Researcher: The target is a RusA family crossover junction endodeoxyribonuclease from an unclassified Brevibacillus.

Target sequence: MTKDSAAKKFLFSIDPMGAVRTTRRQQYVDERAIRYRDYKLIIAHSALDQMRGTAKLTTALALKIVFIMPIPASWSKKKRWDALDKPHTSTPDLDNLIKGCTDALNKVVWLDDKQIVSVEATKVYGFEPRIELYVTELRGQTG

Starting minibinder: SFELNAQSNKYEAVVLDYQLKNNDPEDEVFDEIREEIEDAIELAEFQLEAAEKEEETEETIKLKKQLRKVIKEFKKLLKEYEEKKAAQ

Predicted complex (target, then binder):
Amino acid sequence: MTKDSAAKKFLFSIDPMGAVRTTRRQQYVDERAIRYRDYKLIIAHSALDQMRGTAKLTTALALKIVFIMPIPASWSKKKRWDALDKPHTSTPDLDNLIKGCTDALNKVVWLDDKQIVSVEATKVYGFEPRIELYVTELRGQTG
Amino acid sequence: SFELNAQSNKYEAVVLDYQLKNNDPEDEVFDEIREEIEDAIELAEFQLEAAEKEEETEETIKLKKQLRKVIKEFKKLLKEYEEKKAAQ
């Protein structure tokens, strides 16, 4: 069990959102900054529920993240079906998506995002927007 | 917007309470919790001030009541933080 370091899976049923960087005063009035704060809190709260009382992770971590992006409703039915599972090459940028997701989980799923030593991330279209997160604890370097 | 803020404040109280109970006061990241609680209070007080400038409706009365309640809860969390830090 412990030597396998089985991945811990989290599912967040939310439209993925890129990190928003603001000044302290803008966070109170800027609509996008407010949405980003709300986004992070929804993710953190959902993660707490999914942990079911288990302790946060304190080891080095490897992440695999799949961002399922919404398919525009304005597209034709055929175009929407053709897009399913295809690469998403529009805004938001993948690095901003990773930042938003990992920021939300500090002091909840893990102690500090400095623990994250590798990230594998993919951004694709899907009918059910969500984030699929797999967290693997990495054992010590001796082995 | 106001409805989202009320839900977010509730979630933040839950998350901050968890962080206080489940992180070691000796860890450097524990110091970050103080700032997060202070930011939550400051934001909720800003929201309350804005709501006080609005016409009184059933909705704004309910919102102001919710904000006063959550500000009290965040202040309690700040006191709990200070107690844990002092006991370190």

Modeller: All structures and binding outcomes here are computed predictions, not measurements.

Researcher: Is the F46Y candidate a poorer binder than its parent, the starting design?

Modeller: No, it is predicted to be equivalent. The binder's F46, on helix 2, rests against target Y28 and V29. Tyrosine keeps the Y28 contact and loses the other, apparently at little cost. The parent stays.

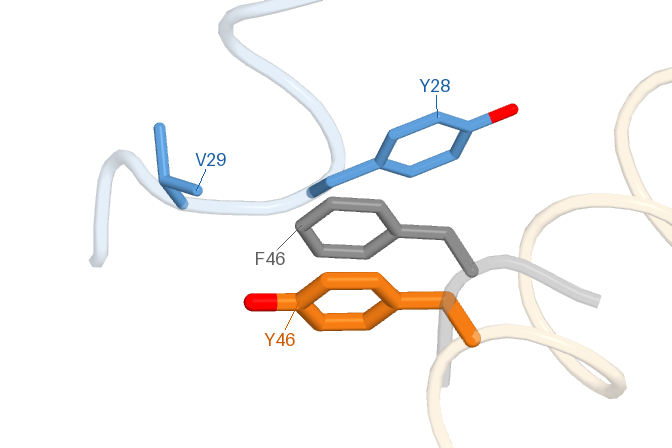
F46Y beside target Y28 and V29, with the old side chain gray, the new one orange and target residues blue. In every panel, a dashed line is a polar contact in that particular model; the text counts only contacts that most of the models share.

Researcher: If E36Y and F46W go into the binder, is the complex more or less stable?

Modeller: Much less stable, in the prediction. Tryptophan keeps both of F46's partners, but uncharged tyrosine at 36, also on helix 2, merely leans on target K107 where glutamate forms a salt bridge. Binder N23 also loses its hydrogen bond to the K107 backbone. The missing charge is the likelier cause, though the mutations come together.

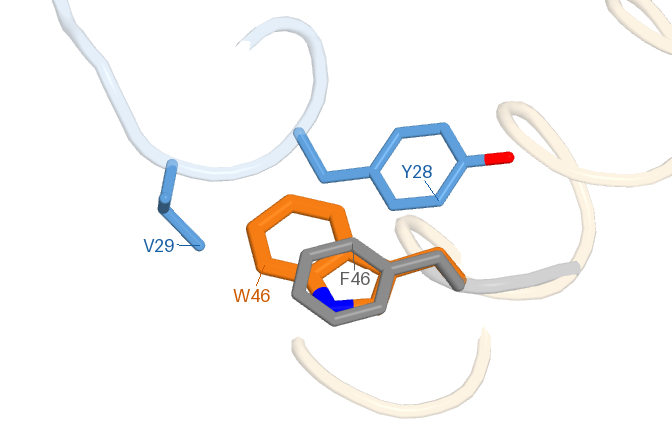
F46W with target Y28 and V29.

Researcher: With D17N and Y18I, does the binder bind more tightly than the parent?

Modeller: No, predicted binding is far weaker, with no reliable placement on the target. On binder helix 1, D17 has no regular partner, while Y18 covers the target's hydrophobic L48 and V108. The shorter isoleucine may fail to span that patch, but this is an inference about one of a pair.

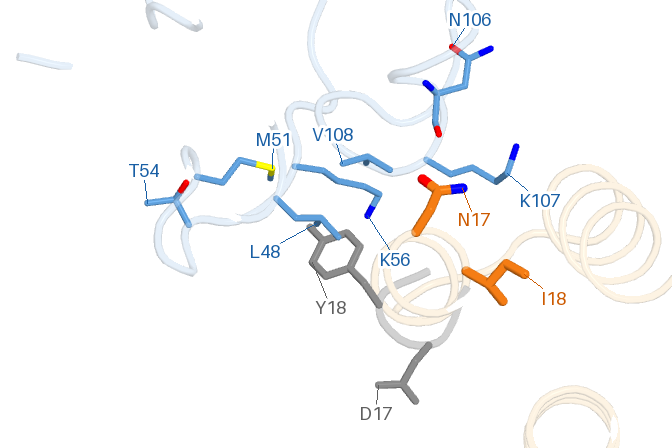
Y18I and D17N overlaid on the parent's pose, near target L48, K107 and V108.

Researcher: Is the E36R candidate a poorer binder?

Modeller: Yes, far poorer by prediction. The salt bridge to target K107 goes, and arginine only grazes target L41. Binder N23 and I33 lose their hold on K107 too. This mutation stands alone and agrees with the E36Y candidate, suggesting that the lysine needs an acidic partner here.

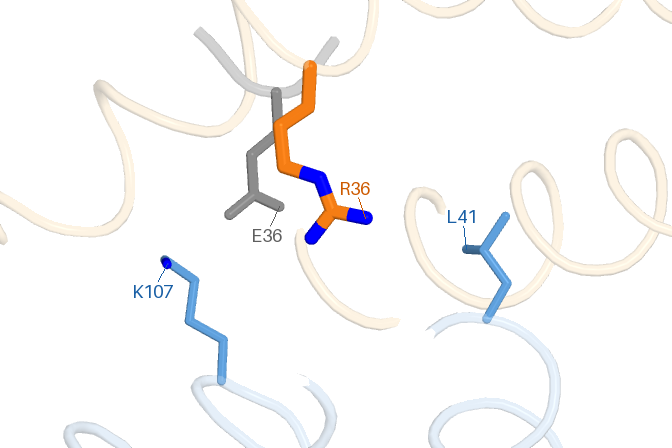
E36R with target L41 and K107.

Researcher: What do Y11F and E42N do to the stability of the complex?

Modeller: It is modelled as about equally stable, so the parent stays. On helix 1, phenylalanine lies against target L41, I42 and H45 just as tyrosine does. On helix 2, asparagine gives up the salt bridge to target R24 but still hydrogen-bonds to target Y28. That bridge and the tyrosine hydroxyl both look dispensable.

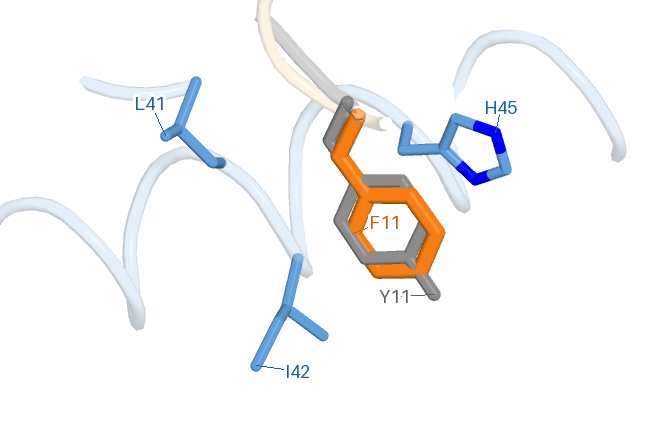
Y11F with target L41, I42 and H45.

Researcher: Does L4I make the binder bind more tightly?

Modeller: No, predicted binding is essentially unchanged, and the mutation is not kept. L4, near the start of helix 1, only brushes target D38, and isoleucine has no consistent contact. A conservative swap at the rim has little to disturb.

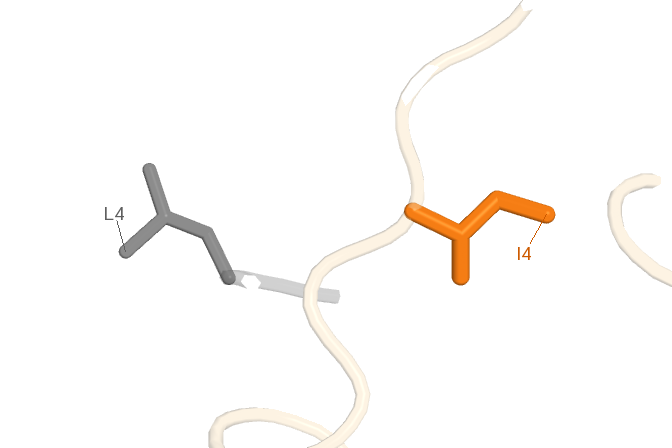
L4I with the old binder overlaid on the new pose and no target residue close enough to draw.

Researcher: Is the candidate with E12D and V29A a poorer binder?

Modeller: Yes, it is expected to be much poorer, and its position on the target is uncertain. The parent's E12, on helix 1, pairs with target R37 and touches L41. Its V29, on helix 2, sits against target K107, L111 and D112. Both replacements are shorter, so lost reach is plausible, but their effects cannot be separated.

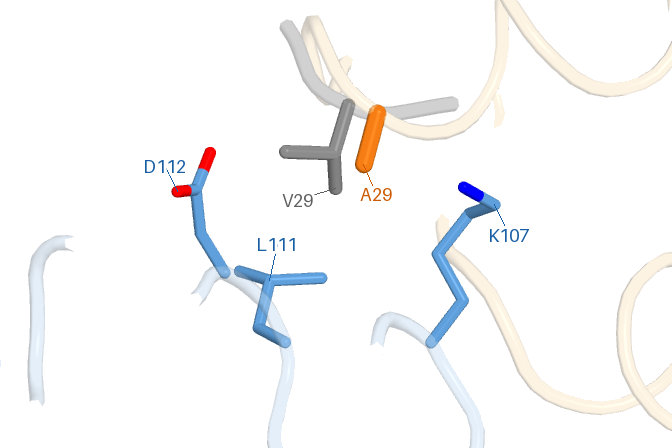
V29A with target K107, L111 and D112.

Researcher: With Y11P and L43V, is the complex more or less stable?

Modeller: Far less stable in the model, which finds no convincing bound arrangement. Proline removes the ring lying over target L41, I42 and H45 and, lacking a backbone NH, probably distorts helix 1. Valine shortens the helix 2 side chain that meets target Y28 and R37. Either could hurt.

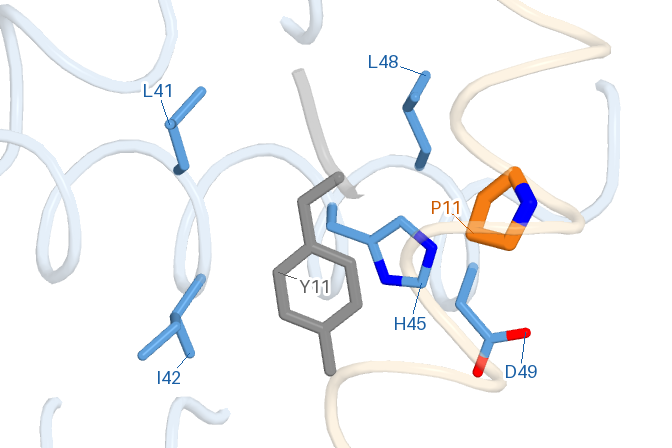
Y11P overlaid on the parent's pose, near target L41, I42 and H45.

Researcher: Do V15Q and L43F give tighter binding?

Modeller: No, predicted binding is weaker. Phenylalanine keeps leucine's partners, target Y28 and R37. On helix 1, however, V15 nestles against target A44 and H45, whereas glutamine meets V108 instead, and binder V14 loses H45. A longer, polar side chain may fit this spot badly, though L43F could share the blame.

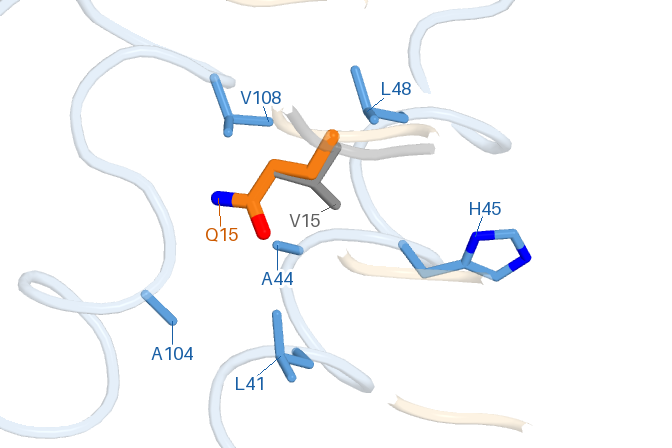
V15Q among target A44, H45 and V108.

Researcher: Is the F46L candidate a poorer binder?

Modeller: No, it is computed to be equivalent, and the parent stays. Like tyrosine, leucine keeps target Y28 and lets go of target V29, while binder E35 gains a salt bridge to target R24. Position 46 does not seem to require an aromatic ring.

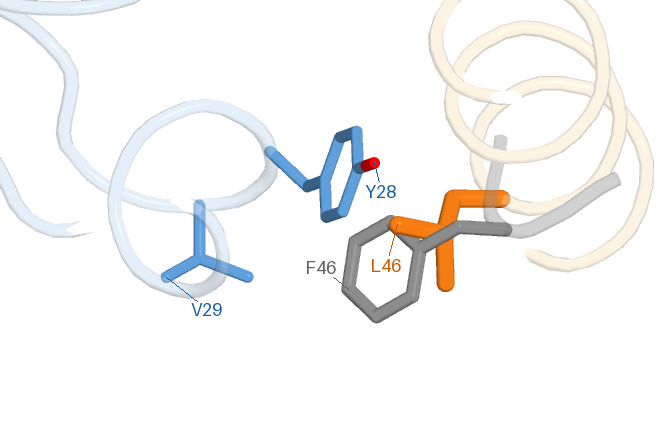
F46L with target Y28 and V29.

Researcher: If Y11F and N22R go in, how stable is the complex?

Modeller: Far less stable, by prediction, with no trustworthy placement. Y11F is tolerated alongside E42N, so suspicion falls on N22R. Binder N22, at the end of helix 1, makes a backbone hydrogen bond with target K56. A bulky positive side chain near that lysine might be repelled or crowded, but no dependable structure shows this.

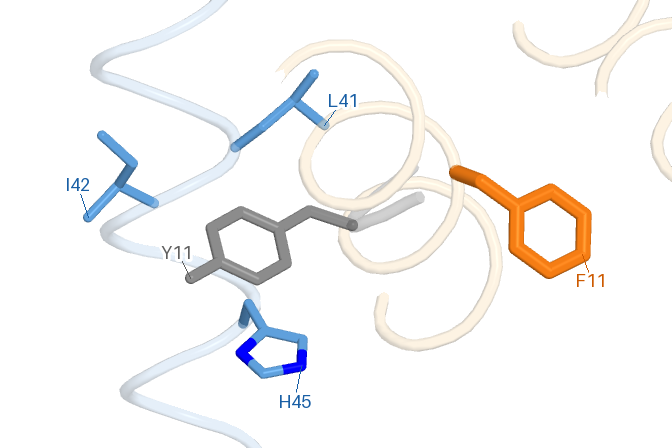
Y11F overlaid on the parent's pose, beside target L41, I42 and H45.

Researcher: Does the V29M candidate bind more tightly?

Modeller: No, modelled binding is essentially unchanged. Methionine keeps valine's contacts with target K107, L111 and D112 and also reaches N106. There appears to be room for a longer side chain but no reward for it, so valine stays.

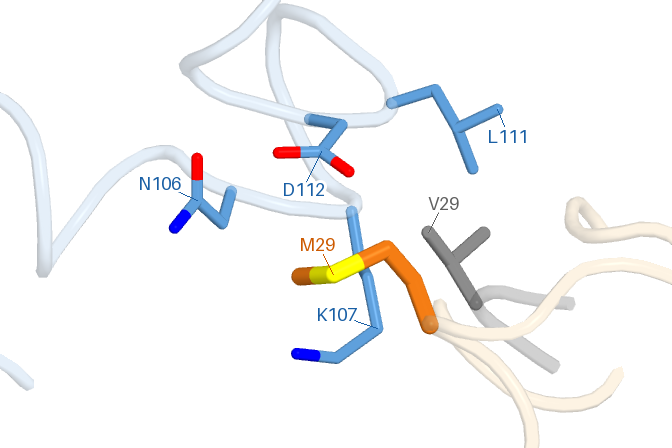
V29M with target N106, K107, L111 and D112.

Researcher: Is the candidate with N5Q and Q19M a poorer binder?

Modeller: No, it is predicted to be a better binder, and it becomes the parent. Both mutations are on helix 1. Position 5 loses its faint contacts with target I34 and D38, while methionine at 19 lies against target K107 as glutamine does. Methionine may better suit the lysine's hydrocarbon stem, but the contacts do not explain the gain or assign it to either mutation.

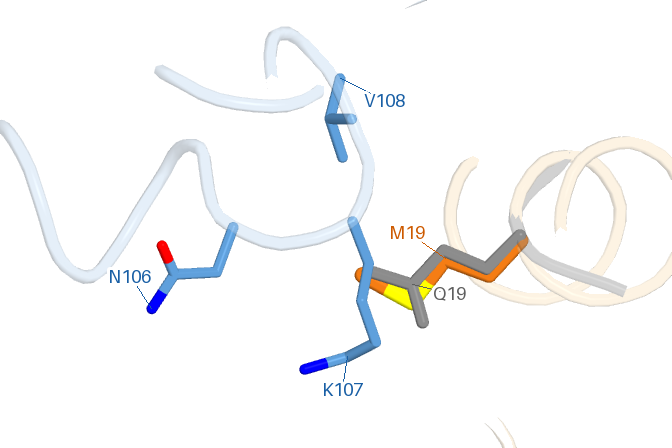
Q19M with target N106, K107 and V108.

Researcher: If V29N goes into this parent, is the complex more or less stable?

Modeller: About equally stable in the prediction, so it is not carried forward. Asparagine stays against target K107 and D112 and hydrogen-bonds to D112 and the L111 backbone. Those bonds may just repay the cost of taking an amide out of water.

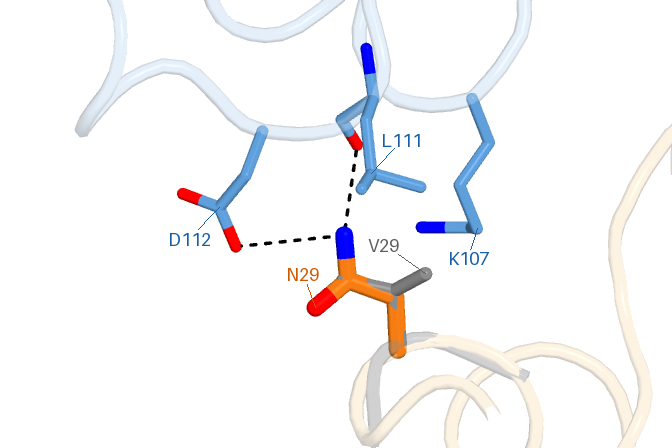
V29N with target K107, L111 and D112.

Researcher: With D39E and L43E, does the binder bind more tightly?

Modeller: No, it is expected to bind more weakly. On helix 2, D39 forms a salt bridge with target R24, but the longer glutamate only skims R24 and nearby residues. E43 keeps leucine's contacts and adds a bridge to target R37. That apparently fails to offset the lost R24 pairing, the lost hydrophobic side chain, or both.

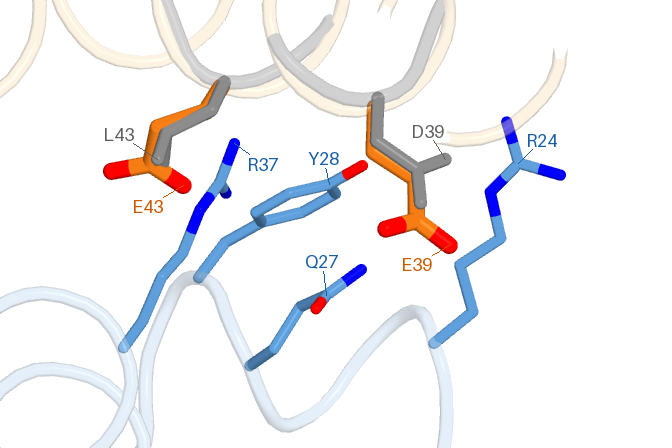
D39E and L43E with target R24, Q27, Y28 and R37.

Researcher: Is the Y11R candidate a poorer binder?

Modeller: No, it is a better binder by prediction, and the new parent. Tyrosine here touches target I42 and H45. Arginine keeps those, lies along L41 and forms a salt bridge with target D38. Its long stem seems to do the ring's job while its charged tip finds a partner. The gain comes despite binder E32 moving near the like-charged target D112.

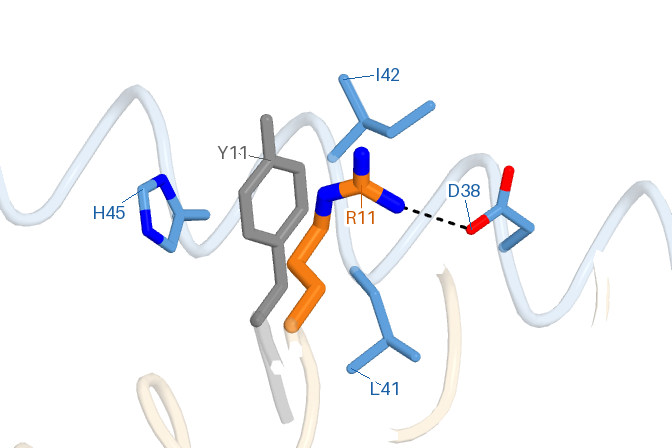
Y11R with target D38, L41, I42 and H45.

Researcher: What happens to the complex's stability with R11D and E12D?

Modeller: It is predicted to fall sharply, so the parent stays. D12 preserves glutamate's contacts with target R37 and L41. D11 keeps only target H45, losing L41, I42 and the bridge to D38. That points to position 11, where aspartate is short and carries the same charge as D38, though E12D is not tested alone.

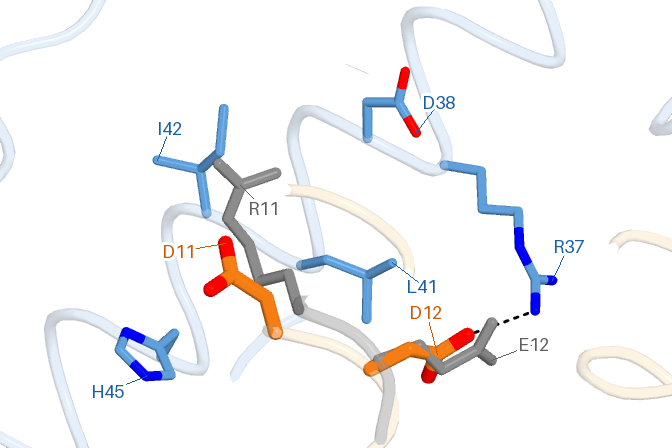
R11D and E12D with target R37, D38, L41, I42 and H45.

Researcher: Does the candidate with L4I and N23Y bind more tightly?

Modeller: Yes, predicted binding is tighter, and both mutations are kept. In the binder's loop, tyrosine at 23 drops asparagine's hydrogen bond to target K56 but still lies against K56 and K107, keeps the bond to the K107 backbone and reaches L111. I4 now touches target D38. Elsewhere, binder E28 pairs with target K114, and binder N9 and Y18 hydrogen-bond to target R37 and the V108 backbone respectively, while some nonpolar contacts lapse. L4I is neutral in the starting design, so the larger ring at 23 is the likelier contributor, without proof.

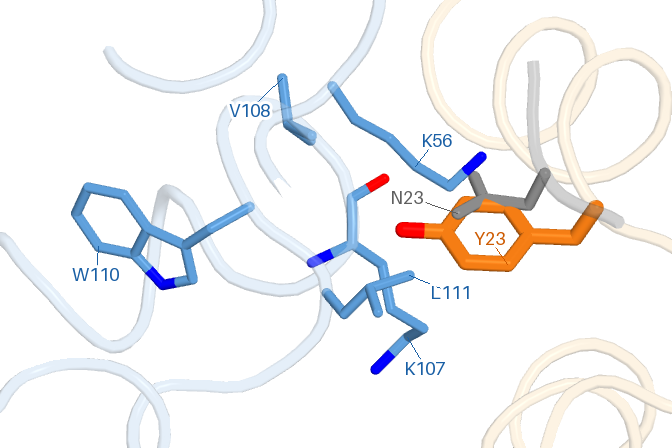
N23Y with target K56, K107, V108, W110 and L111.

Researcher: Which design is best overall?

Modeller: This one, carrying L4I, N5Q, Y11R, Q19M and N23Y, is predicted to bind far better than the start, with a confidently modelled interface.

Final sequence: SFEIQAQSNKREAVVLDYMLKNYDPEDEVFDEIREEIEDAIELAEFQLEAAEKEEETEETIKLKKQLRKVIKEFKKLLKEYEEKKAAQ

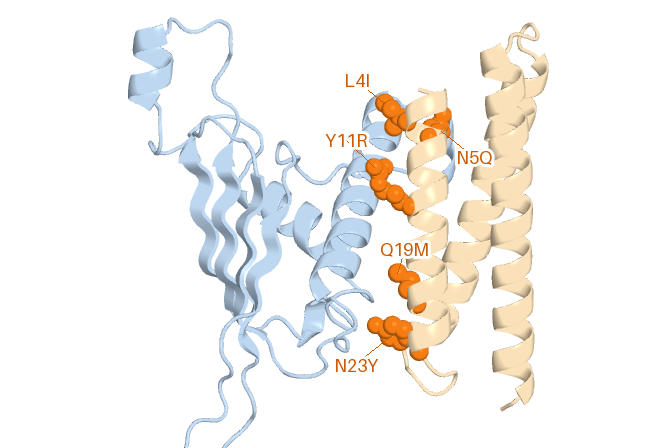
The whole final complex, with the target pale blue, the binder pale orange and side chains that differ from the start as orange spheres.

Researcher: What does this target want from a binder?

Modeller: Along helix 1, the predictions favor a long, positive side chain at 11 that covers target L41, I42 and H45 and reaches D38. They also favor keeping an acid at 12 for target R37, a compact nonpolar residue at 15 and tyrosine at 18 over target L48 and V108. Around target K107, they favor glutamate at 36, with methionine at 19 and tyrosine at 23 alongside. Further along helix 2, aspartate at 39 facing target R24 and leucine at 43 are the safer choices. Only the preferences at 11 and 36 rest on single mutations.

Binder positions 29, 42 and 46 accept some variety without predicted gain. The predictions argue most directly against reversing the charge at 36. From paired mutations, they also caution against neutralizing it, placing proline or an acid at 11, putting arginine at 22, or shortening the side chain at 18.